# Reshaping a nanobody against a DinB family protein

Our target was a DinB family protein from Phaeodactylibacter: MSKKKTLKHLDRADQRLSALLRHLDSRDNATLNQQPSTGGWSVIQIMHHLILAEKASLGYVQKKLSFNPTLKKAGIAAEYRLQLVNLLFLLPKPFQAPAGVGDEALPKEADYQTTKEEWLNNRRALRAFLADLPDERFGRELYKHPLAGKMTLSGMVRFFGTHVKRHLGQIDRTLKDVEA

We started from this nanobody, numbered sequentially along its chain: QVQLVESGGGSVQAGGSLRLSCAASGSTSEIFAMGWFRQAPGKEREGVAALNTNLGITYYANSVKGRFTVSLDNAKNTVYLQMNSLKPEDTALYYCAAADGWWFGTISTRFYQYWGQGTQVTVSA

In silico complex, binder last:
Amino acid sequence: MSKKKTLKHLDRADQRLSALLRHLDSRDNATLNQQPSTGGWSVIQIMHHLILAEKASLGYVQKKLSFNPTLKKAGIAAEYRLQLVNLLFLLPKPFQAPAGVGDEALPKEADYQTTKEEWLNNRRALRAFLADLPDERFGRELYKHPLAGKMTLSGMVRFFGTHVKRHLGQIDRTLKDVEA
Amino acid sequence: QVQLVESGGGSVQAGGSLRLSCAASGSTSEIFAMGWFRQAPGKEREGVAALNTNLGITYYANSVKGRFTVSLDNAKNTVYLQMNSLKPEDTALYYCAAADGWWFGTISTRFYQYWGQGTQVTVSA
Repeated sequence: MSKKKTLKHLDRADQRLSALLRHLDSRDNATLNQQPSTGGWSVIQIMHHLILAEKASLGYVQKKLSFNPTLKKAGIAAEYRLQLVNLLFLLPKPFQAPAGVGDEALPKEADYQTTKEEWLNNRRALRAFLADLPDERFGRELYKHPLAGKMTLSGMVRFFGTHVKRHLGQIDRTLKDVEA
Repeated sequence: QVQLVESGGGSVQAGGSLRLSCAASGSTSEIFAMGWFRQAPGKEREGVAALNTNLGITYYANSVKGRFTVSLDNAKNTVYLQMNSLKPEDTALYYCAAADGWWFGTISTRFYQYWGQGTQVTVSA
């Protein structure tokens, strides 16, 4: 996958994030920090879960680059594995991926505007990192997906988008519960 | 090629403390998570505590929360398990494990590729 295609995937992921944030902007901190009556994460906690997964993913890639310039060229199997994982998220039975970021990492409470700015800043840093990276790196197995295994940076960026999409239903259910 | 060497095991009385250490060597640039597991006689190996080596995020089994603390010395690629308020039920062979994936906040054995030989912890009543 070329750098240009990867940045186009990031554009789409950023458009999804922007739409989510505009949807949340109308709520106050009390609503966004309230956990649902059935238990589970507040909207703020879901946001931090997504943020930390993205931070950890970028940290993984940066560590790989710092020590090992010899990386395997990504094959077609990586694309099939990612497509299979994406299809599993569409099934009616909930597919539970292993939690990459658990409760101990999530704040009990946080300011929405601060959380929003952290996410946007992290996405800008990701874009700068990708833009600065030599094009030949984009064909290599620089990333590892929790379920699909090793893949390219294009796969990582697509995962960021589908990971947000997977949690949109959870966010909407949480809002309905706390606003009832 | 990652090698994990545990140390710090031994015998203590209930209520006592022990500190386990696990030093990683070899291809340590491939380590993104480290954790502790244990196996008592006649039981399955179970997760105890784990952390992500880059972010420092930790996870604990419910049975050890508040009593055990996992920590990391990144410069030495060494993970520690501080075990306080020990109970006879904590008696087990304790294993260090390491994973080559970025996600780490799980104490499931399936995510760990490298394992040490284990160090015995015995807690007498």

The target's site combined a helical face, running from L52 to F67, with a loop around G102 and a strand and loop from Y143 to L147. The nanobody met it mainly through its three binding loops, CDR1, CDR2 and CDR3.

Every structure and binding change here came from computer modelling, with nothing measured. Each candidate was compared with the parent sequence, meaning the best design up to that point. All swaps were in the binder.

## 1. F32W and F111I

The predicted effect of F32W with F111I on binding was a large reduction. In CDR1, F32 had rested against target Y60, K63 and K64, while F111 in CDR3 had no stable partner. The candidate found no reliable pose. Tryptophan may have been too bulky, but neither swap was tested alone.

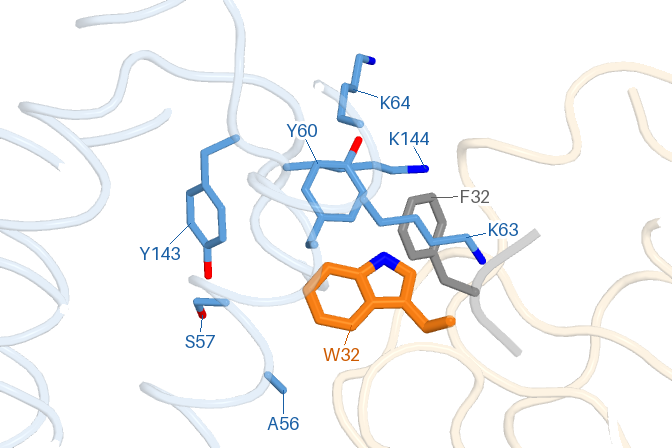
F32W near target Y60, K63 and K64, with the old side chain gray, the new one orange and target residues blue. The close-ups each come from a single predicted structure, whose polar contacts are dashed; the text counts only contacts that most of the models share.

## 2. I57V and D100L

The I57V, D100L form was predicted to perform far worse than the parent sequence. I57 in CDR2 had touched target A105, and D100 in CDR3 had formed a salt bridge with target K144. Leucine cannot pair with a charge, a plausible cost, though the model could not place this candidate confidently.

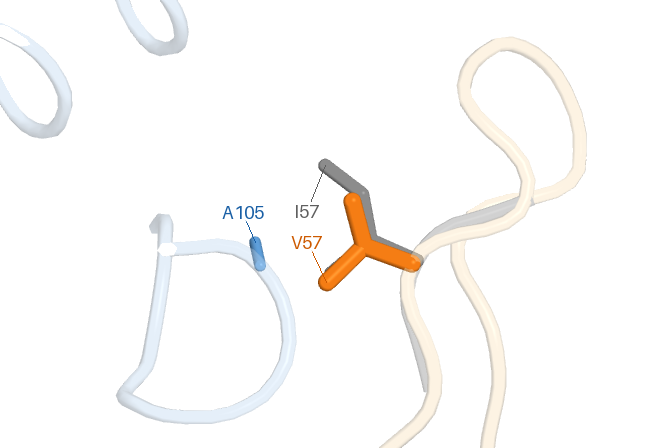
I57V beside target A105, laid onto the parent's pose.

## 3. L55R

My guess from the model was that L55R greatly weakened binding. L55 in CDR2 had leaned on target A56, and with arginine no convincing pose emerged. A long, positive side chain probably suited neither that small nonpolar patch nor the neighbouring target K55.

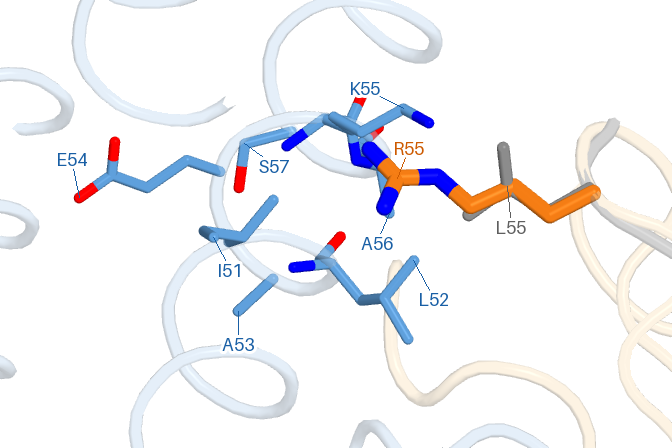
L55R near target K55 and A56, laid onto the parent's pose.

## 4. W102P

On this prediction, W102P made binding stronger. The CDR3 tryptophan had covered target A53, A56, S57, Y60, Y143 and P146, with hydrogen bonds to Y143 and the K144 backbone. Proline gave up those bonds but still nestled against target A56, Y60, Y143, K144 and P146.

Binder W103 left target P146, while binder T106 and I107 gained hydrogen bonds to the target's G100 backbone. Proline restricts the backbone, so it may have set CDR3 in a better shape. This became the parent sequence.

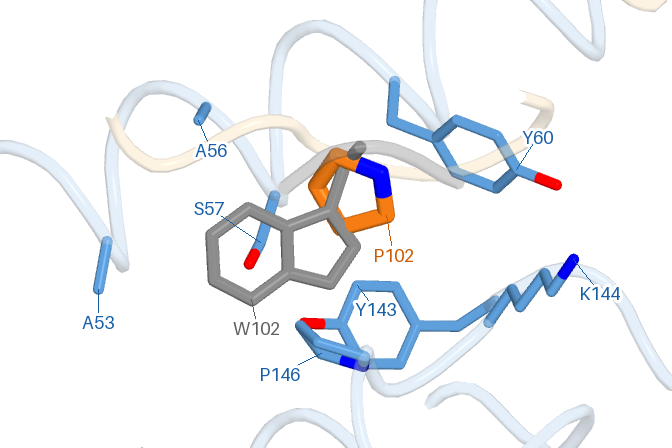
W102P among target A56, Y60, Y143 and P146.

## 5. G101P and S108P

The computed effect of G101P with S108P, both in CDR3, was a reduction in binding. G101 had only grazed target Y60 and K144; its replacement reached target P146, while position 108 stayed unengaged. Binder P102 and F104 both lost target A56, so the extra prolines may have distorted the loop.

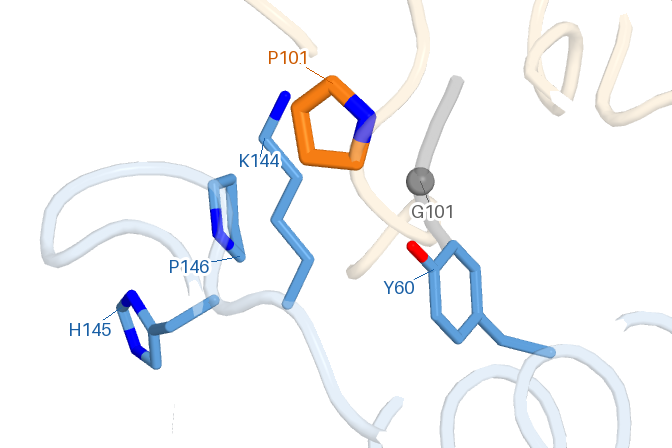
G101P near target Y60, K144 and P146.

## 6. G101L

The G101L form was predicted to perform on a par with the parent sequence. Leucine merely brushed target P146. Binder S29, N54 and D100 gained contacts as Y59, P102 and F104 lost some, which looked like an even trade. The swap was not kept.

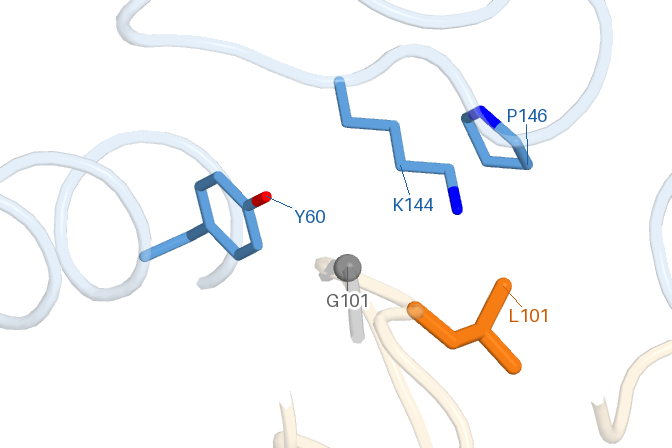
G101L near target Y60, K144 and P146.

## 7. P102I

My reading of the model was that P102I sharply weakened binding. Isoleucine kept target Y143 and P146 and reached S57, but lost A56, Y60 and K144. The hydrogen bonds to target G100 disappeared too, despite a new salt bridge from binder E30 to target K64. This suggested that proline offered backbone shape as well as nonpolar surface.

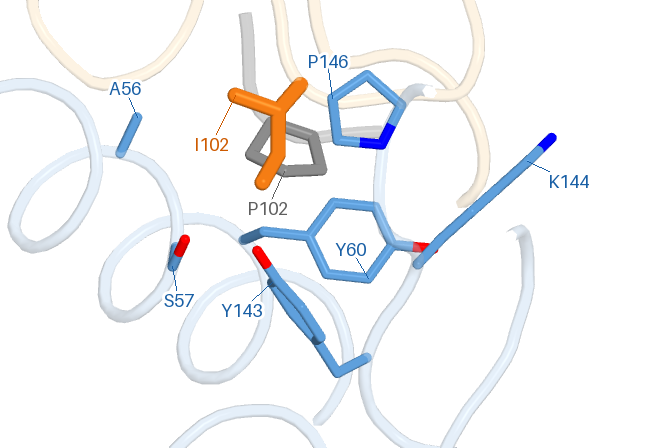
P102I among target A56, S57, Y60, Y143 and P146.

## 8. D100Y, F104Y and G105I

As modelled, D100Y, F104Y and G105I together made binding much weaker. Binder F104 had sat on target A53, A56 and P146, whereas binder D100 and G105 had made only glancing contact. No dependable pose remained. All three swaps added bulk to CDR3, so crowding was a possible cause.

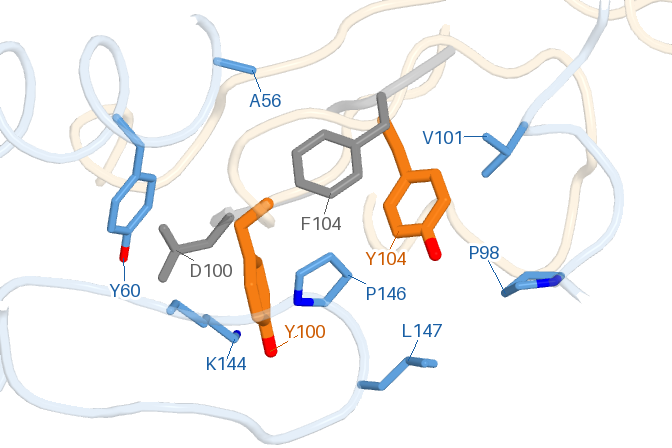
F104Y and D100Y near target A56, Y60, K144 and P146.

## 9. F32L and R110K

The predicted effect of F32L with R110K was a steep drop in binding. Leucine held target Y60 and K63 but lost K64, and binder T106 lost its bond to target G100. Position 110 in CDR3 had no lasting contact either way. Losing the aromatic ring may have mattered, though these modest changes hardly explained the size of the drop.

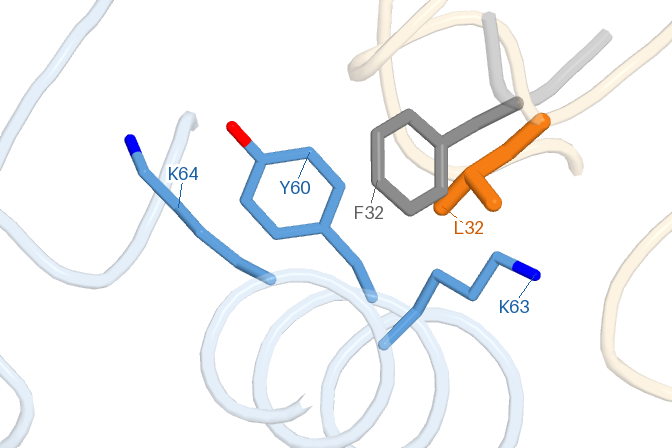
F32L beside target Y60, K63 and K64.

## 10. N52D and L55I

The N52D, L55I form was predicted to perform far better than the parent sequence. In CDR2, isoleucine covered target K55 and A56 just as leucine had, and position 52 gave up its faint touch on A56.

The gains lay elsewhere. Binder Y59 hydrogen-bonded to the target's G102 backbone and contacted A105, and binder F104 reached target F159, although the bonds to target G100 were lost. The pair may have reseated the loops, with neither swap separable from the other. Both entered the parent sequence.

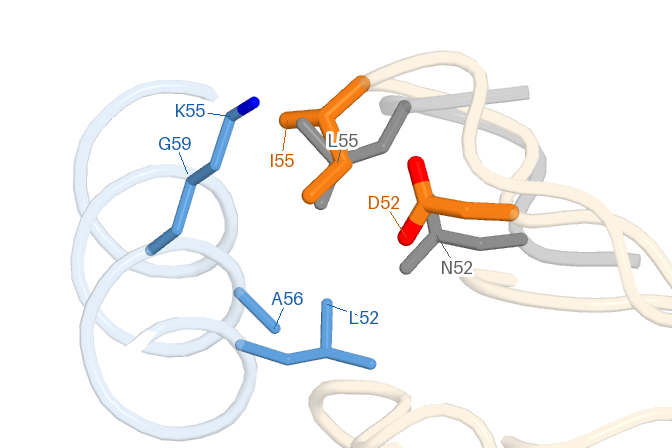
L55I and N52D near target L52, K55, A56 and G59.

## 11. Y59H, R110W and F111W

My guess from the prediction was that Y59H, R110W and F111W weakened binding severely. The shorter histidine in CDR2 lost tyrosine's bond to target G102 and only skimmed E104. Position 110 moved from target L147 to P98, and position 111 kept P146 but lost A97 and L147. The pose shifted, breaking backbone bonds from binder G105 to target A105 and from binder I107 to target D103.

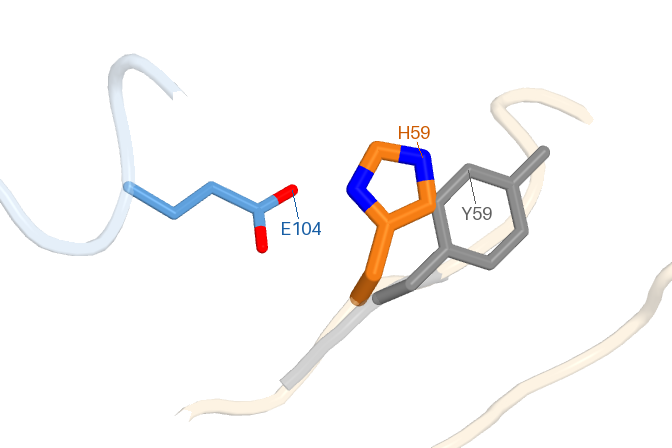
Y59H near target E104, with the old binder laid onto the new pose.

## 12. F32Y and D100K

On this prediction, F32Y with D100K made binding weaker. Tyrosine met target Y60 and K63 as phenylalanine had. Binder D100 had regained its salt bridge to target K144 in this parent, and lysine forfeited it. Putting a positive charge beside another seemed the likelier culprit.

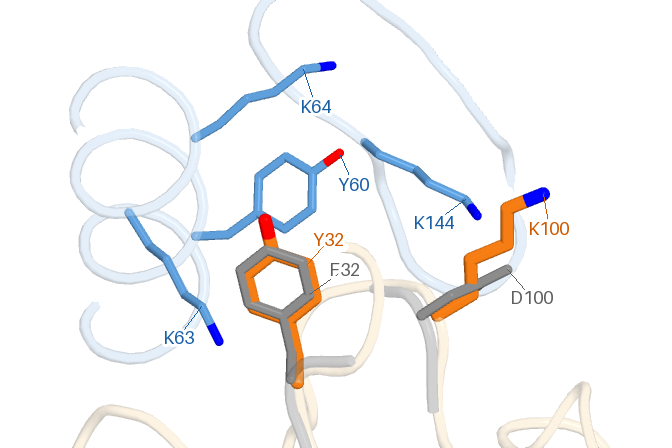
F32Y and D100K near target Y60, K63 and K144.

## 13. F32Y, G105D and F111Y

The modelled effect of F32Y, G105D and F111Y was a large reduction in binding. Position 32 again kept its partners, and position 111 lost target A97. Aspartate at 105 traded glycine's backbone bond with target A105 for contact with P98. The binder shifted, and its Y59 came off the target's G102 loop. That close backbone pairing may have needed glycine's small size.

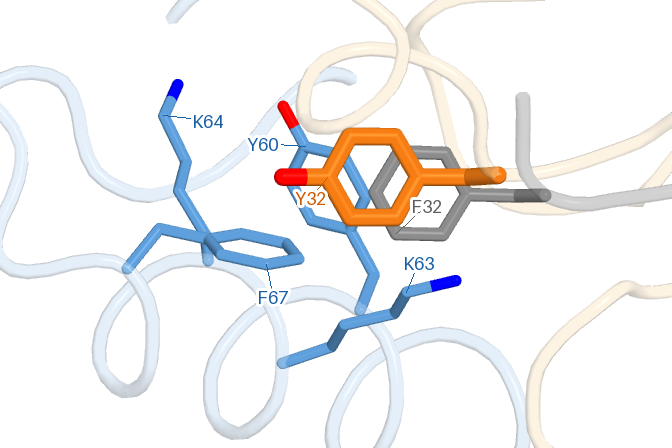
F32Y beside target Y60, K63, K64 and F67.

## 14. I107R

The I107R form was predicted to perform far worse than the parent sequence. In CDR3, isoleucine had lain against target D103 and bonded to it backbone to backbone. Arginine made a salt bridge with D103 instead, but the pose moved: binder I55 lost target A56, Y59 lost target G102, and P102 lost target P146. The charge pair apparently cost more than it returned.

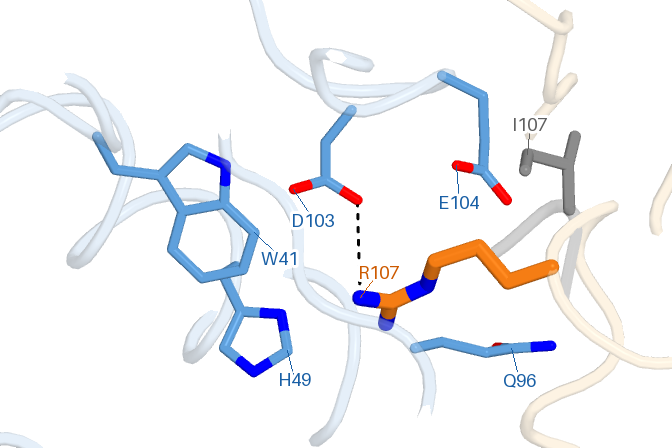
I107R near target D103 and E104.

## 15. N54V

My reading of the model was that N54V left binding essentially unchanged. The CDR2 asparagine had hydrogen-bonded to the target's G59 backbone, while valine rested on target G59 and K63. Nonpolar contact seemingly compensated for the bond, and the parent sequence stayed.

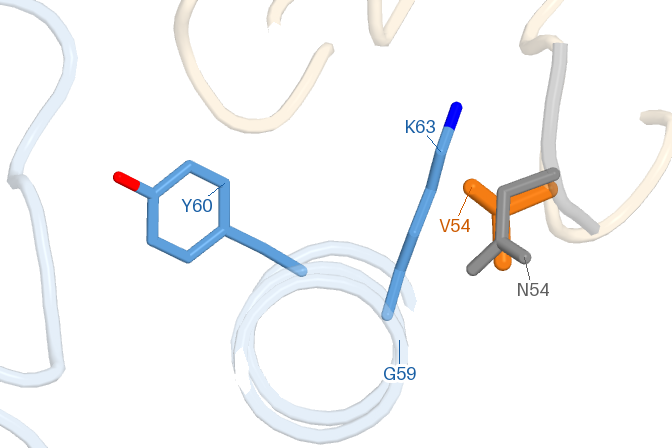
N54V beside target G59, Y60 and K63.

## 16. T58V, P102Y and F104I

As computed, T58V, P102Y and F104I made binding much weaker. Position 58 in CDR2 lost a marginal touch on target A105. Tyrosine at 102 lost target Y60 and K144, and isoleucine at 104 left target P146 and F159, sitting on L52, A53 and A56. The pose slid, breaking hydrogen bonds along the target's G102 loop, perhaps because CDR3 no longer fitted.

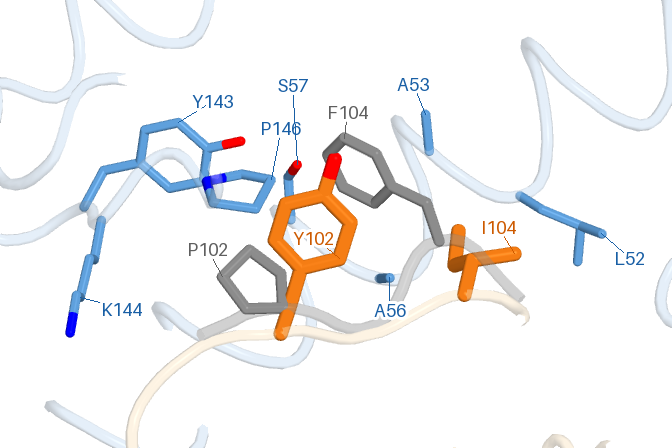
P102Y and F104I among target A53, A56, Y143 and P146.

## 17. S29H, I57T and G101A

The predicted effect of S29H, I57T and G101A on binding was an improvement. Position 29 in CDR1 stayed on target F67, and position 57 on target L52, its partner in this parent. Alanine at 101 settled against target K144 and P146, which binder P102 relinquished, while binder F104 lost target A56. A methyl group may have filled a small gap, but credit could not be divided. All three swaps were kept.

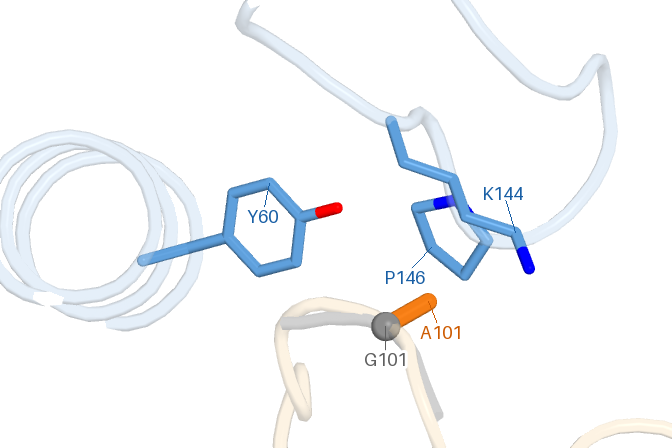
G101A near target Y60, K144 and P146.

## 18. F104L

The F104L form was predicted to perform far worse than the parent sequence. Leucine retained target A53 and P146 but fell short of F159. Binder Y59 and G105 also lost their hydrogen bonds to the target's loop. Framework K65 gained a salt bridge with target E104 but approached the like-charged target K108. Phenylalanine's reach and flat ring probably helped seat the whole interface.

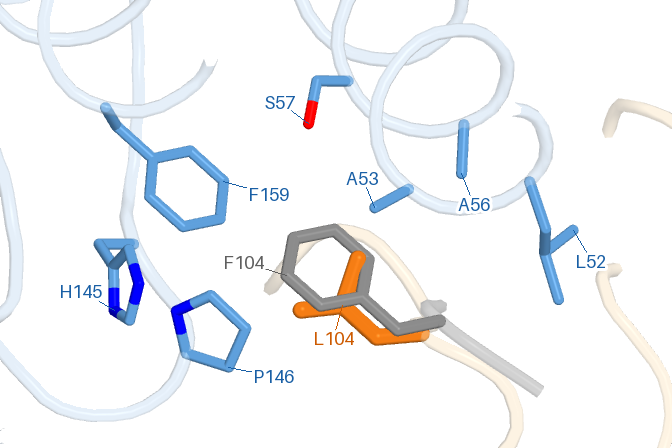
F104L among target A53, P146 and F159.

## What this target wanted

The best design was candidate 17, carrying S29H, N52D, L55I, I57T, G101A and W102P. It had a confidently modelled interface and was predicted to bind far better than the start.

Its sequence was: QVQLVESGGGSVQAGGSLRLSCAASGSTHEIFAMGWFRQAPGKEREGVAALDTNIGTTYYANSVKGRFTVSLDNAKNTVYLQMNSLKPEDTALYYCAAADAPWFGTISTRFYQYWGQGTQVTVSA

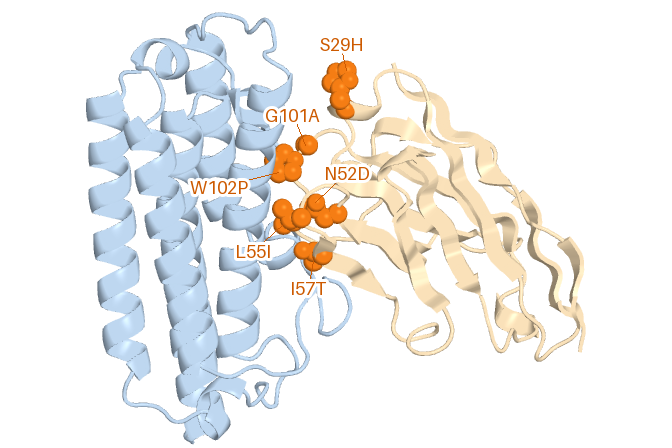
The final complex, with the target pale blue, the binder pale orange and side chains that differ from the start as orange spheres.

The predictions favored a compact, shaped CDR3. The best-supported choices were binder P102 against the target's helix and Y143, and binder F104 reaching target P146 and F159. Around them, on evidence from combined swaps, the binder did best with an acid at 100 facing target K144, alanine at 101, glycine at 105 for backbone pairing, and phenylalanine at 111 on target P146 and L147.

Outside CDR3, the predictions favored phenylalanine at binder position 32 against target Y60 and K63, nonpolar isoleucine at 55 alongside aspartate at 52, and tyrosine at 59 bonding to the target's G102 backbone. Position 54 accepted either asparagine or valine.

They argued against arginine at 55 or 107, lysine at 100, and replacing P102 or F104. Above all, a new local contact seldom paid when the binder lost its hydrogen bonds to the target's loop.